Client: The target is the copper chaperone PCu(A)C from Gordonia, possibly just one domain of it: MFSSTSTTRRARRPLAILAALTLPLAVTTACSSDDTPATQADSVTITDQWVKASDKQMTGAFGTVANTSDREVTLTGGDTDVADRVEVHEMAPAGDGTMTMRQVDGGLKIAGGQTVSLEPGGNHIMLMDLKRPIEAGQTVTITLRFGDGSTREMVAHARDFRGANEEYTPGHGSSDTGSDG

The starting minibinder is: QKIDLRYYLMEVQIYIDININEKYFKYFAKNFEKFAKNAGKKDSKKIKKIFSQLAKLFELLAELLDKGTFEDYQDQFNQAKEEIKRLIDELLKQ

The two are predicted to dock like this:
Amino acid sequence: MFSSTSTTRRARRPLAILAALTLPLAVTTACSSDDTPATQADSVTITDQWVKASDKQMTGAFGTVANTSDREVTLTGGDTDVADRVEVHEMAPAGDGTMTMRQVDGGLKIAGGQTVSLEPGGNHIMLMDLKRPIEAGQTVTITLRFGDGSTREMVAHARDFRGANEEYTPGHGSSDTGSDG
Amino acid sequence: QKIDLRYYLMEVQIYIDININEKYFKYFAKNFEKFAKNAGKKDSKKIKKIFSQLAKLFELLAELLDKGTFEDYQDQFNQAKEEIKRLIDELLKQ
């Protein structure tokens, strides 16, 4: 009848109780993590991230940003030790046949479950007023900032587009070009 | 305004280093046509000429993509891109 309750308790109870006390404190810490409201940064995954190598005063940072939550997140900017400012920019067609370029006021909104590309010619990150040249092969860390003030590190490799494009083929990406055939 | 142009020029350089897109090249051509029209007459004769050259080079990039024969036009395409970058660098020195 109630044999499951009787059987498990008496013979091993002292060690089981002690083990439960020690590990549940760690599990309680994990439960506290689960009870803590997730930040916007916690809901974001970043893949295919890279930085355009540059000896100029600014460069772009790119990648794929997925919002894995059911709620909107907003990418508002960031910080990095290689530049004075980190801005979110948009390149978009205007109605008169020209292209506009602007900082995205209020940040880039990413709907729940949405994945957005950070790319030249669309929404992207700009590293403004570079403190030093960024060379291909270097690692650049950008601390991304979200609408709730939370942050997430984006660790990206710098690439010189010229150095990589001799190996490109038509199947690798529409953005890089039919030029390599 | 002058800050906006400088950032525009650098964004265009970044774009063409990474991407190839006929429609975007047509947009850039239109921008540089407007910049040429709006350039002041005083000390901007050289600048107006550079804007006009950039507009024509971006039109050429778009035309080469529309032809669809990359093997015959790849060298022209790359030469036009390098000339665009050189001309933008010249503008940025102003």
């Amino acid at each position: 009848m109630f044999s499951s309750t009787s059987t498990t308790r008496r013979a091993r109870r002292p060690l089981a109780i002690l083990a439960a006390l020690t590990l549940p404190l760690a599990v309680t810490t994990a439960c506290s993590s689960d009870d803590t409201p997730a930040t916007q940064a916690d809901s974001v995954t970043i893949t295919d991230q890279w930085v355009k190598a540059s000896d100029k005063q600014m460069t772009g940072a790119f990648g794929t940003v997925a919002n894995t939550s059911d709620r909107e997140v907003t990418l508002t900017g960031g910080d990095t030790d290689v530049a004075d400012r980190v801005e979110v920019h948009e390149m978009a067609p205007a109605g008169d046949g020209t292209m506009t370029m602007r900082q995205v006021d209020g940040g880039l909104k990413i709907a729940g479950g949405q994945t957005v590309s950070l790319e030249p010619g669309g929404n992207h990150i700009m590293l403004m007023d570079l403190k030093r040249p960024i060379e291909a092969g270097q690692t650049v860390t950008i601390t991304l900032r979200f609408g709730d003030g939370s942050t997430r590190e984006m660790v990206a490799h710098a690439r010189d587009f010229r150095g990589a494009n001799e190996e490109y083929t038509p199947g690798h990406g529409s953005s890089d070009t039919g030029s390599d055939g | 305004q002058k800050i906006d142009l400088r950032y525009y020029l650098m964004e265009v350089q970044i774009y063409i280093d990474i991407n190839i897109n006929e429609k975007y090249f047509k947009y850039f051509a239109k921008n540089f046509e407007k910049f040429a029209k709006n350039a002041g007459k005083k000390d901007s004769k050289k600048i107006k000429k550079i804007f006009s050259q950039l507009a024509k080079l971006f039109e050429l990039l778009a035309e080469l993509l529309d032809k669809g024969t990359f093997e015959d036009y790849q060298d022209q395409f790359n030469q036009a891109k390098e000339e665009i970058k050189r001309l933008i660098d010249e503008l940025l020195k102003q």

Consultant: All structures and binding effects discussed here are computed, not measured.

Client: What does Phe70Tyr do in the binder's fourth helix?

Consultant: The ranking hardly moves. Neither ring makes steady contact with the target, so the added hydroxyl has no evident partner. The starting design remains the baseline.

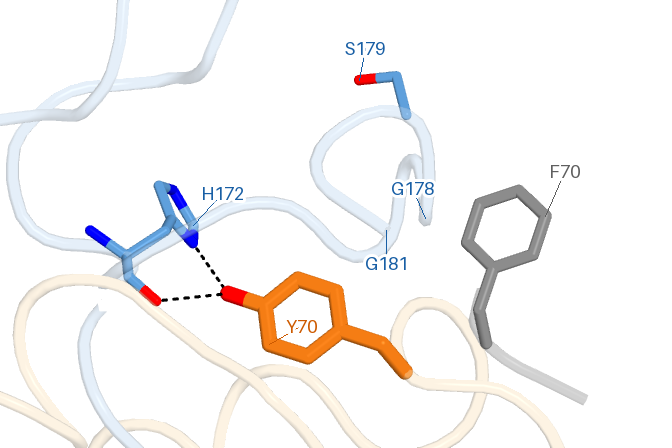
Phe70Tyr, with the old side chain in gray, the new one in orange, and target residues His172, Gly178, Ser179 and Gly181 in blue. The close-ups each come from a single predicted structure, whose polar contacts are dashed; the description keeps to bonds found in a majority of the models.

Client: And Glu11Thr, in the first helix?

Consultant: Predicted affinity falls. Glutamate hydrogen-bonds to the target's His89 and His124 and lies against Met58, Met101 and Met126. Threonine touches only Met91 and Met101, the pose shifts, and binder Asn19 loses its bond to the backbone of target Pro120. Threonine is probably too short to reach the histidines.

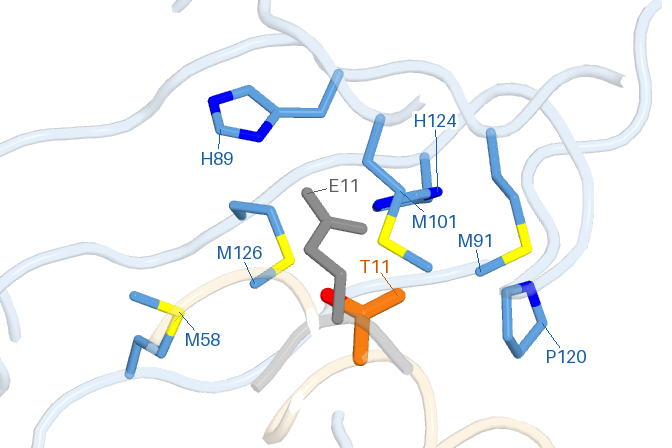
Glu11Thr beside target His89, His124 and the surrounding methionines.

Client: How does Tyr27Leu fare in the second helix?

Consultant: It ranks far lower. Tyrosine covers the target's Pro93, Gly97, Thr98 and Met99, while leucine keeps only Gly97 and Met99. The binder shifts, losing the Asn19 bond and Tyr24's contact with target Met91. A broad ring seems to cover this stretch better than a branched chain.

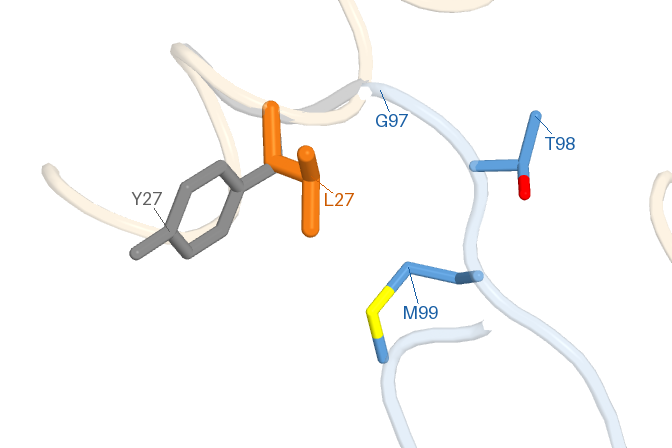
Tyr27Leu near target Gly97, Thr98 and Met99, with the old binder laid onto the new pose.

Client: What about Asp89Gln, in the fourth helix?

Consultant: Predicted binding is essentially unchanged. Aspartate forms a salt bridge with target Lys56, which neutral glutamine only grazes. That charge pair apparently contributes little, and the baseline stays.

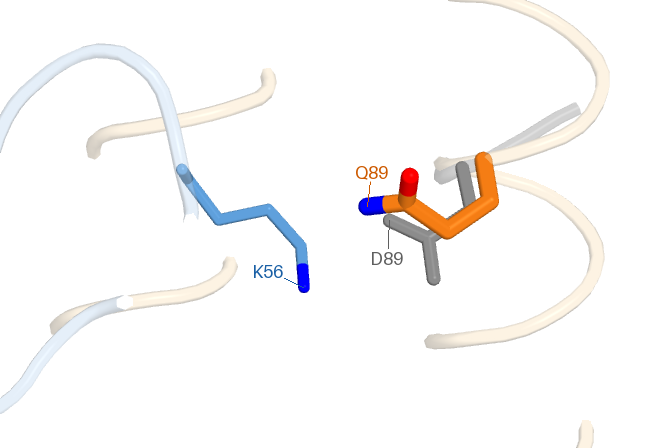
Asp89Gln beside target Lys56.

Client: What happens with Asn31Thr in the second helix?

Consultant: It is predicted to boost binding and becomes the baseline. Both residues touch target Thr98 and hydrogen-bond to the backbone of Met99, so the differences lie elsewhere. Binder Tyr8 gains packing and a backbone bond with that same Met99, and Ile3 meets target Arg102, although Tyr27 leaves Thr98. Compact threonine may let its neighbors settle more closely.

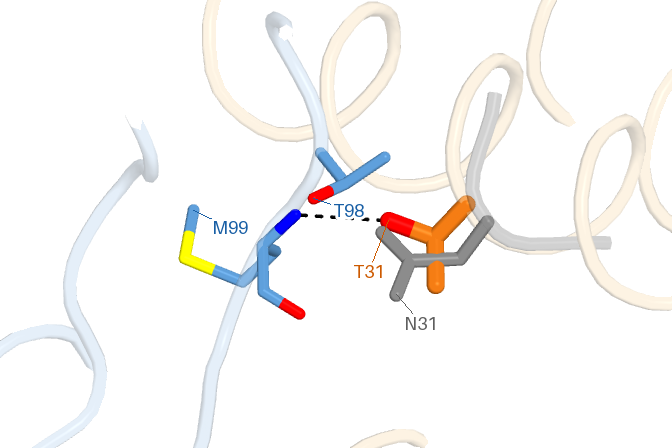
Asn31Thr beside target Thr98 and Met99.

Client: With Thr31 in place, what does Ile18Leu do in the first helix?

Consultant: It ranks about level. Leucine keeps isoleucine's contacts with the target's Trp50, Lys52, Phe62 and Pro120 and adds Phe161. This largely hydrophobic patch seems to accept either shape, and Ile18 stays.

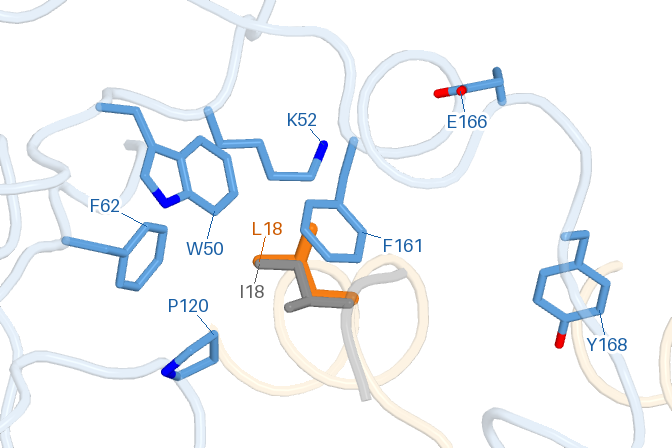
Ile18Leu among target Trp50, Lys52, Phe62, Pro120 and Phe161.

Client: And Tyr15Ser, a turn earlier?

Consultant: Predicted affinity falls sharply. Tyrosine rests on the target's Met91, Pro120 and Gly121, whereas serine merely brushes the first two. Binder Tyr24 and Phe28 also lose contact with target Met91 and Met101, respectively. The ring probably both fills space and supports neighboring aromatics, which a hydroxyl alone cannot do.

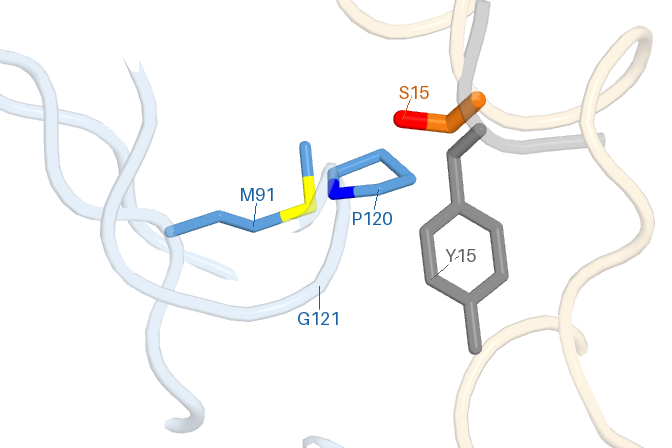
Tyr15Ser beside target Met91, Pro120 and Gly121.

Client: How does Phe28Trp compare, in the second helix?

Consultant: It is inferior by the score. Phenylalanine nestles against the target's Met91, Met99 and Met101, and tryptophan loses Met101. Binder Ile14 gains target Met58, but Gln1 loses its hydrogen bond to target Asp105. Methionines generally pack well against aromatics, so the larger ring's fit is the likely difficulty.

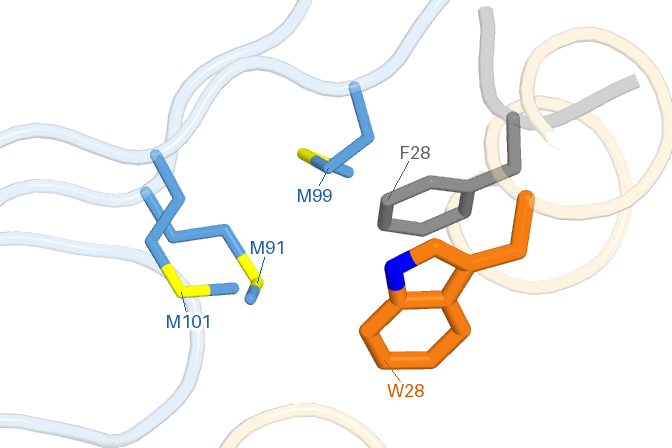
Phe28Trp beside target Met91, Met99 and Met101.

Client: What comes of Tyr7Arg in the first helix?

Consultant: There is no clear change in rank, so the baseline holds. Arginine preserves the packing against target Met58 and Met128, but gives up tyrosine's hydrogen bond to Asp129 and brings positive charge near the target's Arg85. The ring and its bond appear dispensable.

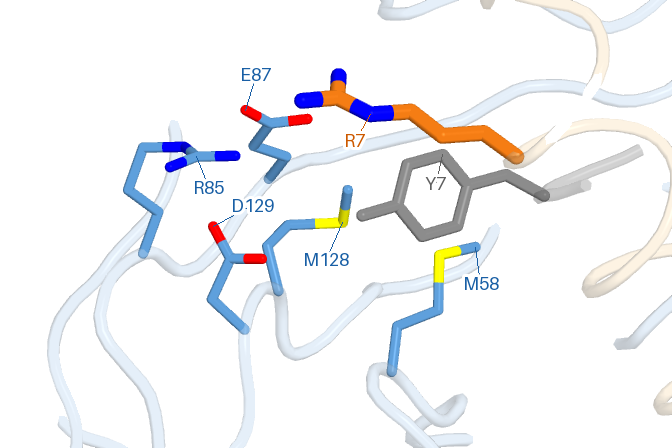
Tyr7Arg near target Met58, Arg85, Met128 and Asp129.

Client: And Lys2Arg, in the binder's opening loop?

Consultant: The score is comparable. Lysine only skims target Met101 and Arg102, and arginine finds no lasting contact. Gln1's bond to target Asp105 disappears too, without evident cost. Lys2 stays.

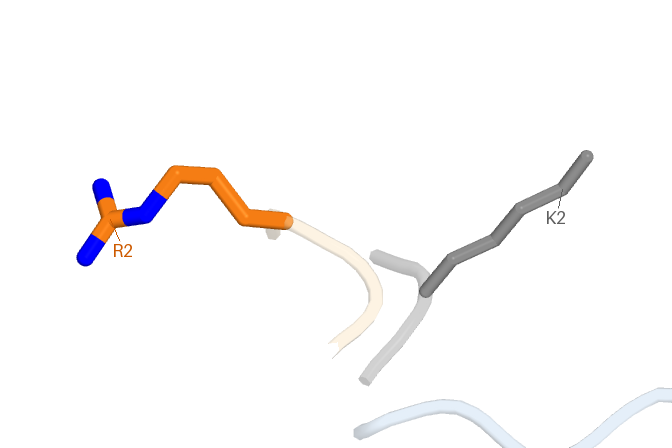
Lys2Arg, with the old binder laid onto the new pose and no target residue close enough to draw.

Client: What does the mutation Glu71Leu do in the fourth helix?

Consultant: Predicted affinity holds steady, and the mutation is not kept. Neither residue engages the target consistently. Gln1 again loses its bond, suggesting that this bond alone does not explain the tryptophan variant's decline.

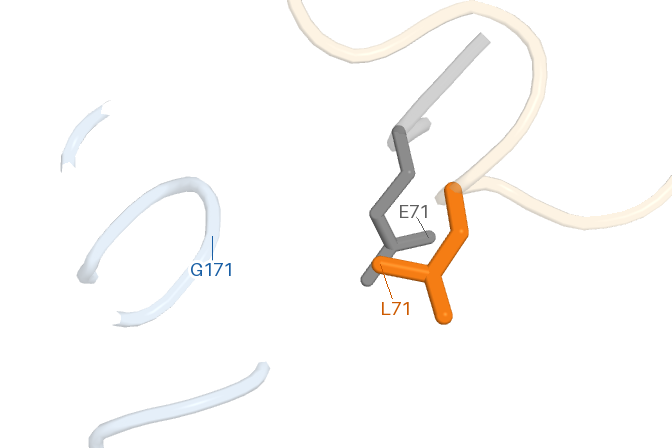
Glu71Leu near target Gly171.

Client: How about Tyr8Phe in the first helix?

Consultant: This variant is predicted to diminish binding. Without the hydroxyl, the bond to target Met99's backbone goes, as does contact with Thr100, though the ring still touches Met99 and Met101. The pose shifts: binder Ile3 leaves target Met101 and Arg102, and Gln1 loses its bond, while Lys30 gains one to the backbone of target Asp96. The hydroxyl probably helps fix the binder's position.

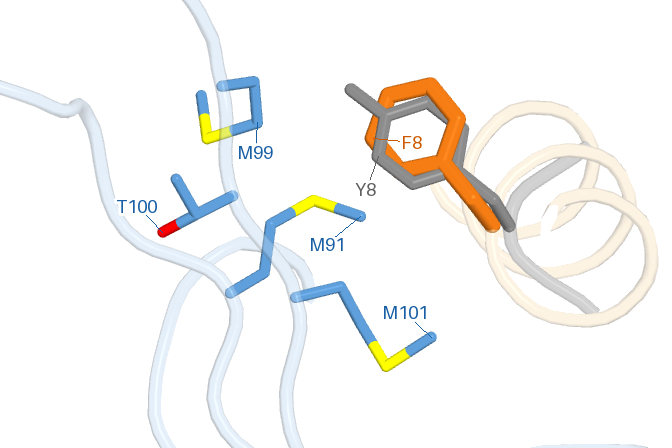
Tyr8Phe beside target Met99, Thr100 and Met101.

Client: And Met10Tyr, along the same helix?

Consultant: It ranks much the same, leaving the baseline in place. Tyrosine adds target Lys56 to methionine's contacts with Gln57 and Met58. Binder Tyr7 switches its hydrogen bond from target Asp129 to Arg85, while Gln1 loses its bond and Phe28 leaves target Met101. Gains and losses may cancel.

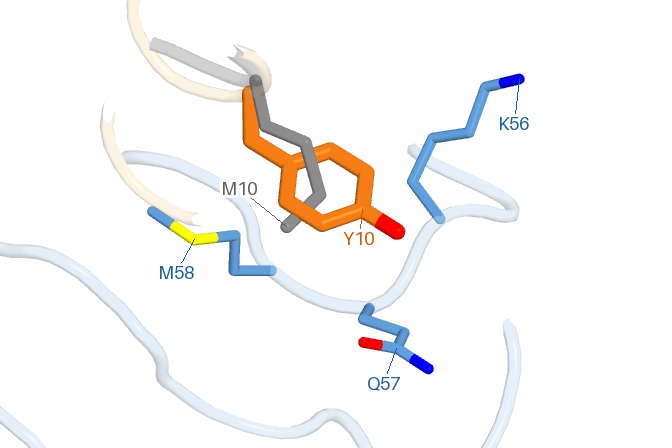
Met10Tyr beside target Lys56, Gln57 and Met58.

Client: What does Tyr7Asp do in that helix?

Consultant: It is superior by the score and becomes the baseline. Aspartate still touches target Met58 and Met128, without tyrosine's bond to Asp129. Binder Ile14 picks up Met58 as Glu11 leaves it, and Ile20 reaches target Ala164. A small acid may suit the neighborhood of target Arg85, but no salt bridge is predicted and arginine was tolerated here, so the contacts leave the gain partly unexplained.

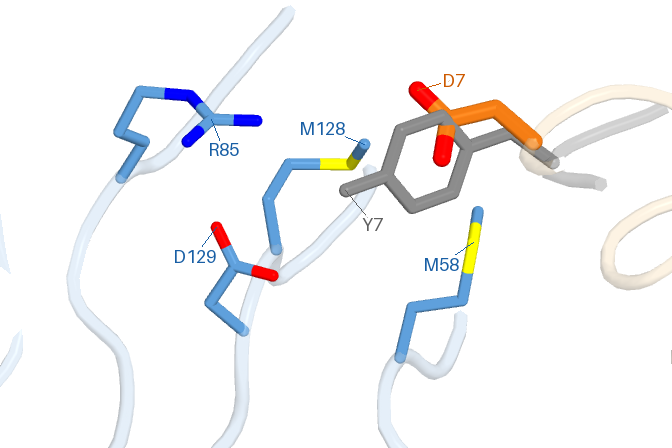
Tyr7Asp near target Met58, Arg85, Met128 and Asp129.

Client: With Asp7 and Thr31 carried forward, how does Ile14Pro fare in the first helix?

Consultant: It ranks much lower. Isoleucine sits against target Met58 and Thr59, but the proline variant cannot be placed reliably, so its contacts are unknown. Proline lacks the backbone hydrogen-bond donor a helix needs, and probably distorts this one.

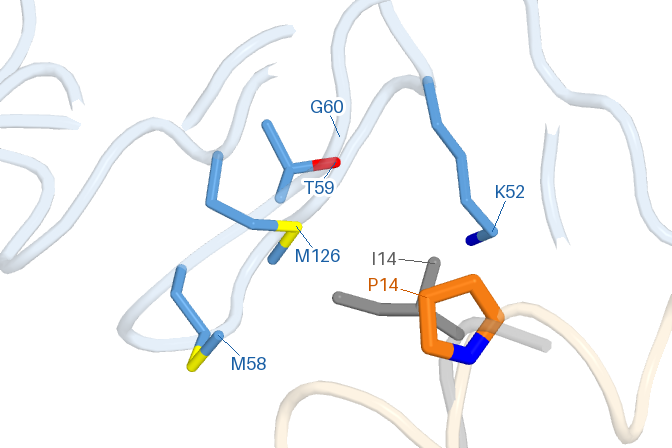
Ile14Pro near target Met58 and Thr59, with the variant laid onto the earlier design's pose.

Client: And Lys34Asp in the second helix?

Consultant: Predicted binding barely changes, so Lys34 stays. A salt bridge with target Asp96 gives way to neighboring negative charges. Binder Thr31 loses target Thr98, while Gln1 gains a backbone hydrogen bond with target Asp105. Perhaps water screens the charges enough to soften the reversal.

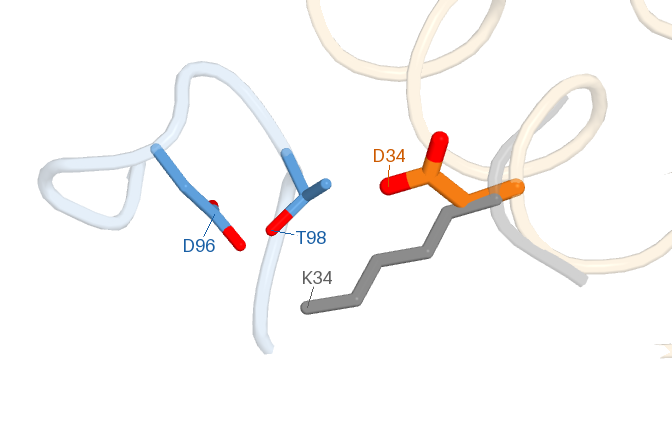
Lys34Asp beside target Asp96 and Thr98.

Client: Which design is best overall?

Consultant: The one carrying Tyr7Asp and Asn31Thr, which ranks above the start and has a confidently predicted interface: QKIDLRDYLMEVQIYIDININEKYFKYFAKTFEKFAKNAGKKDSKKIKKIFSQLAKLFELLAELLDKGTFEDYQDQFNQAKEEIKRLIDELLKQ

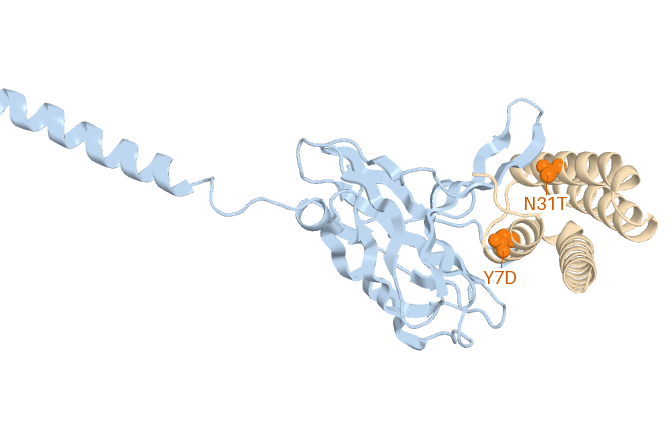
The final complex, with the target in pale blue, the binder in pale orange, and side chains that differ from the start as orange spheres.

Client: What does this target want from a binder?

Consultant: The predictions favor an intact first helix and a second helix that together lay aromatics over the target's methionine-rich strands. On the binder, that means tyrosine at 15 and 27 and phenylalanine at 28. Isoleucine suits 14, and either isoleucine or leucine serves at 18, facing target Trp50 and Phe62.

They also favor well-placed polar groups: binder Glu11 reaching target His89 and His124, and Tyr8 and Thr31 bonding to the backbone of target Met99. At binder position 7, aspartate is preferred, for uncertain reasons.

The changes to avoid are shrinking the side chains at 11, 15 or 27, enlarging the ring at 28, removing the hydroxyl at 8 and putting proline at 14. The substitutions at 2, 10, 70 and 71, and the loss of either salt bridge at 34 or 89, make little predicted difference.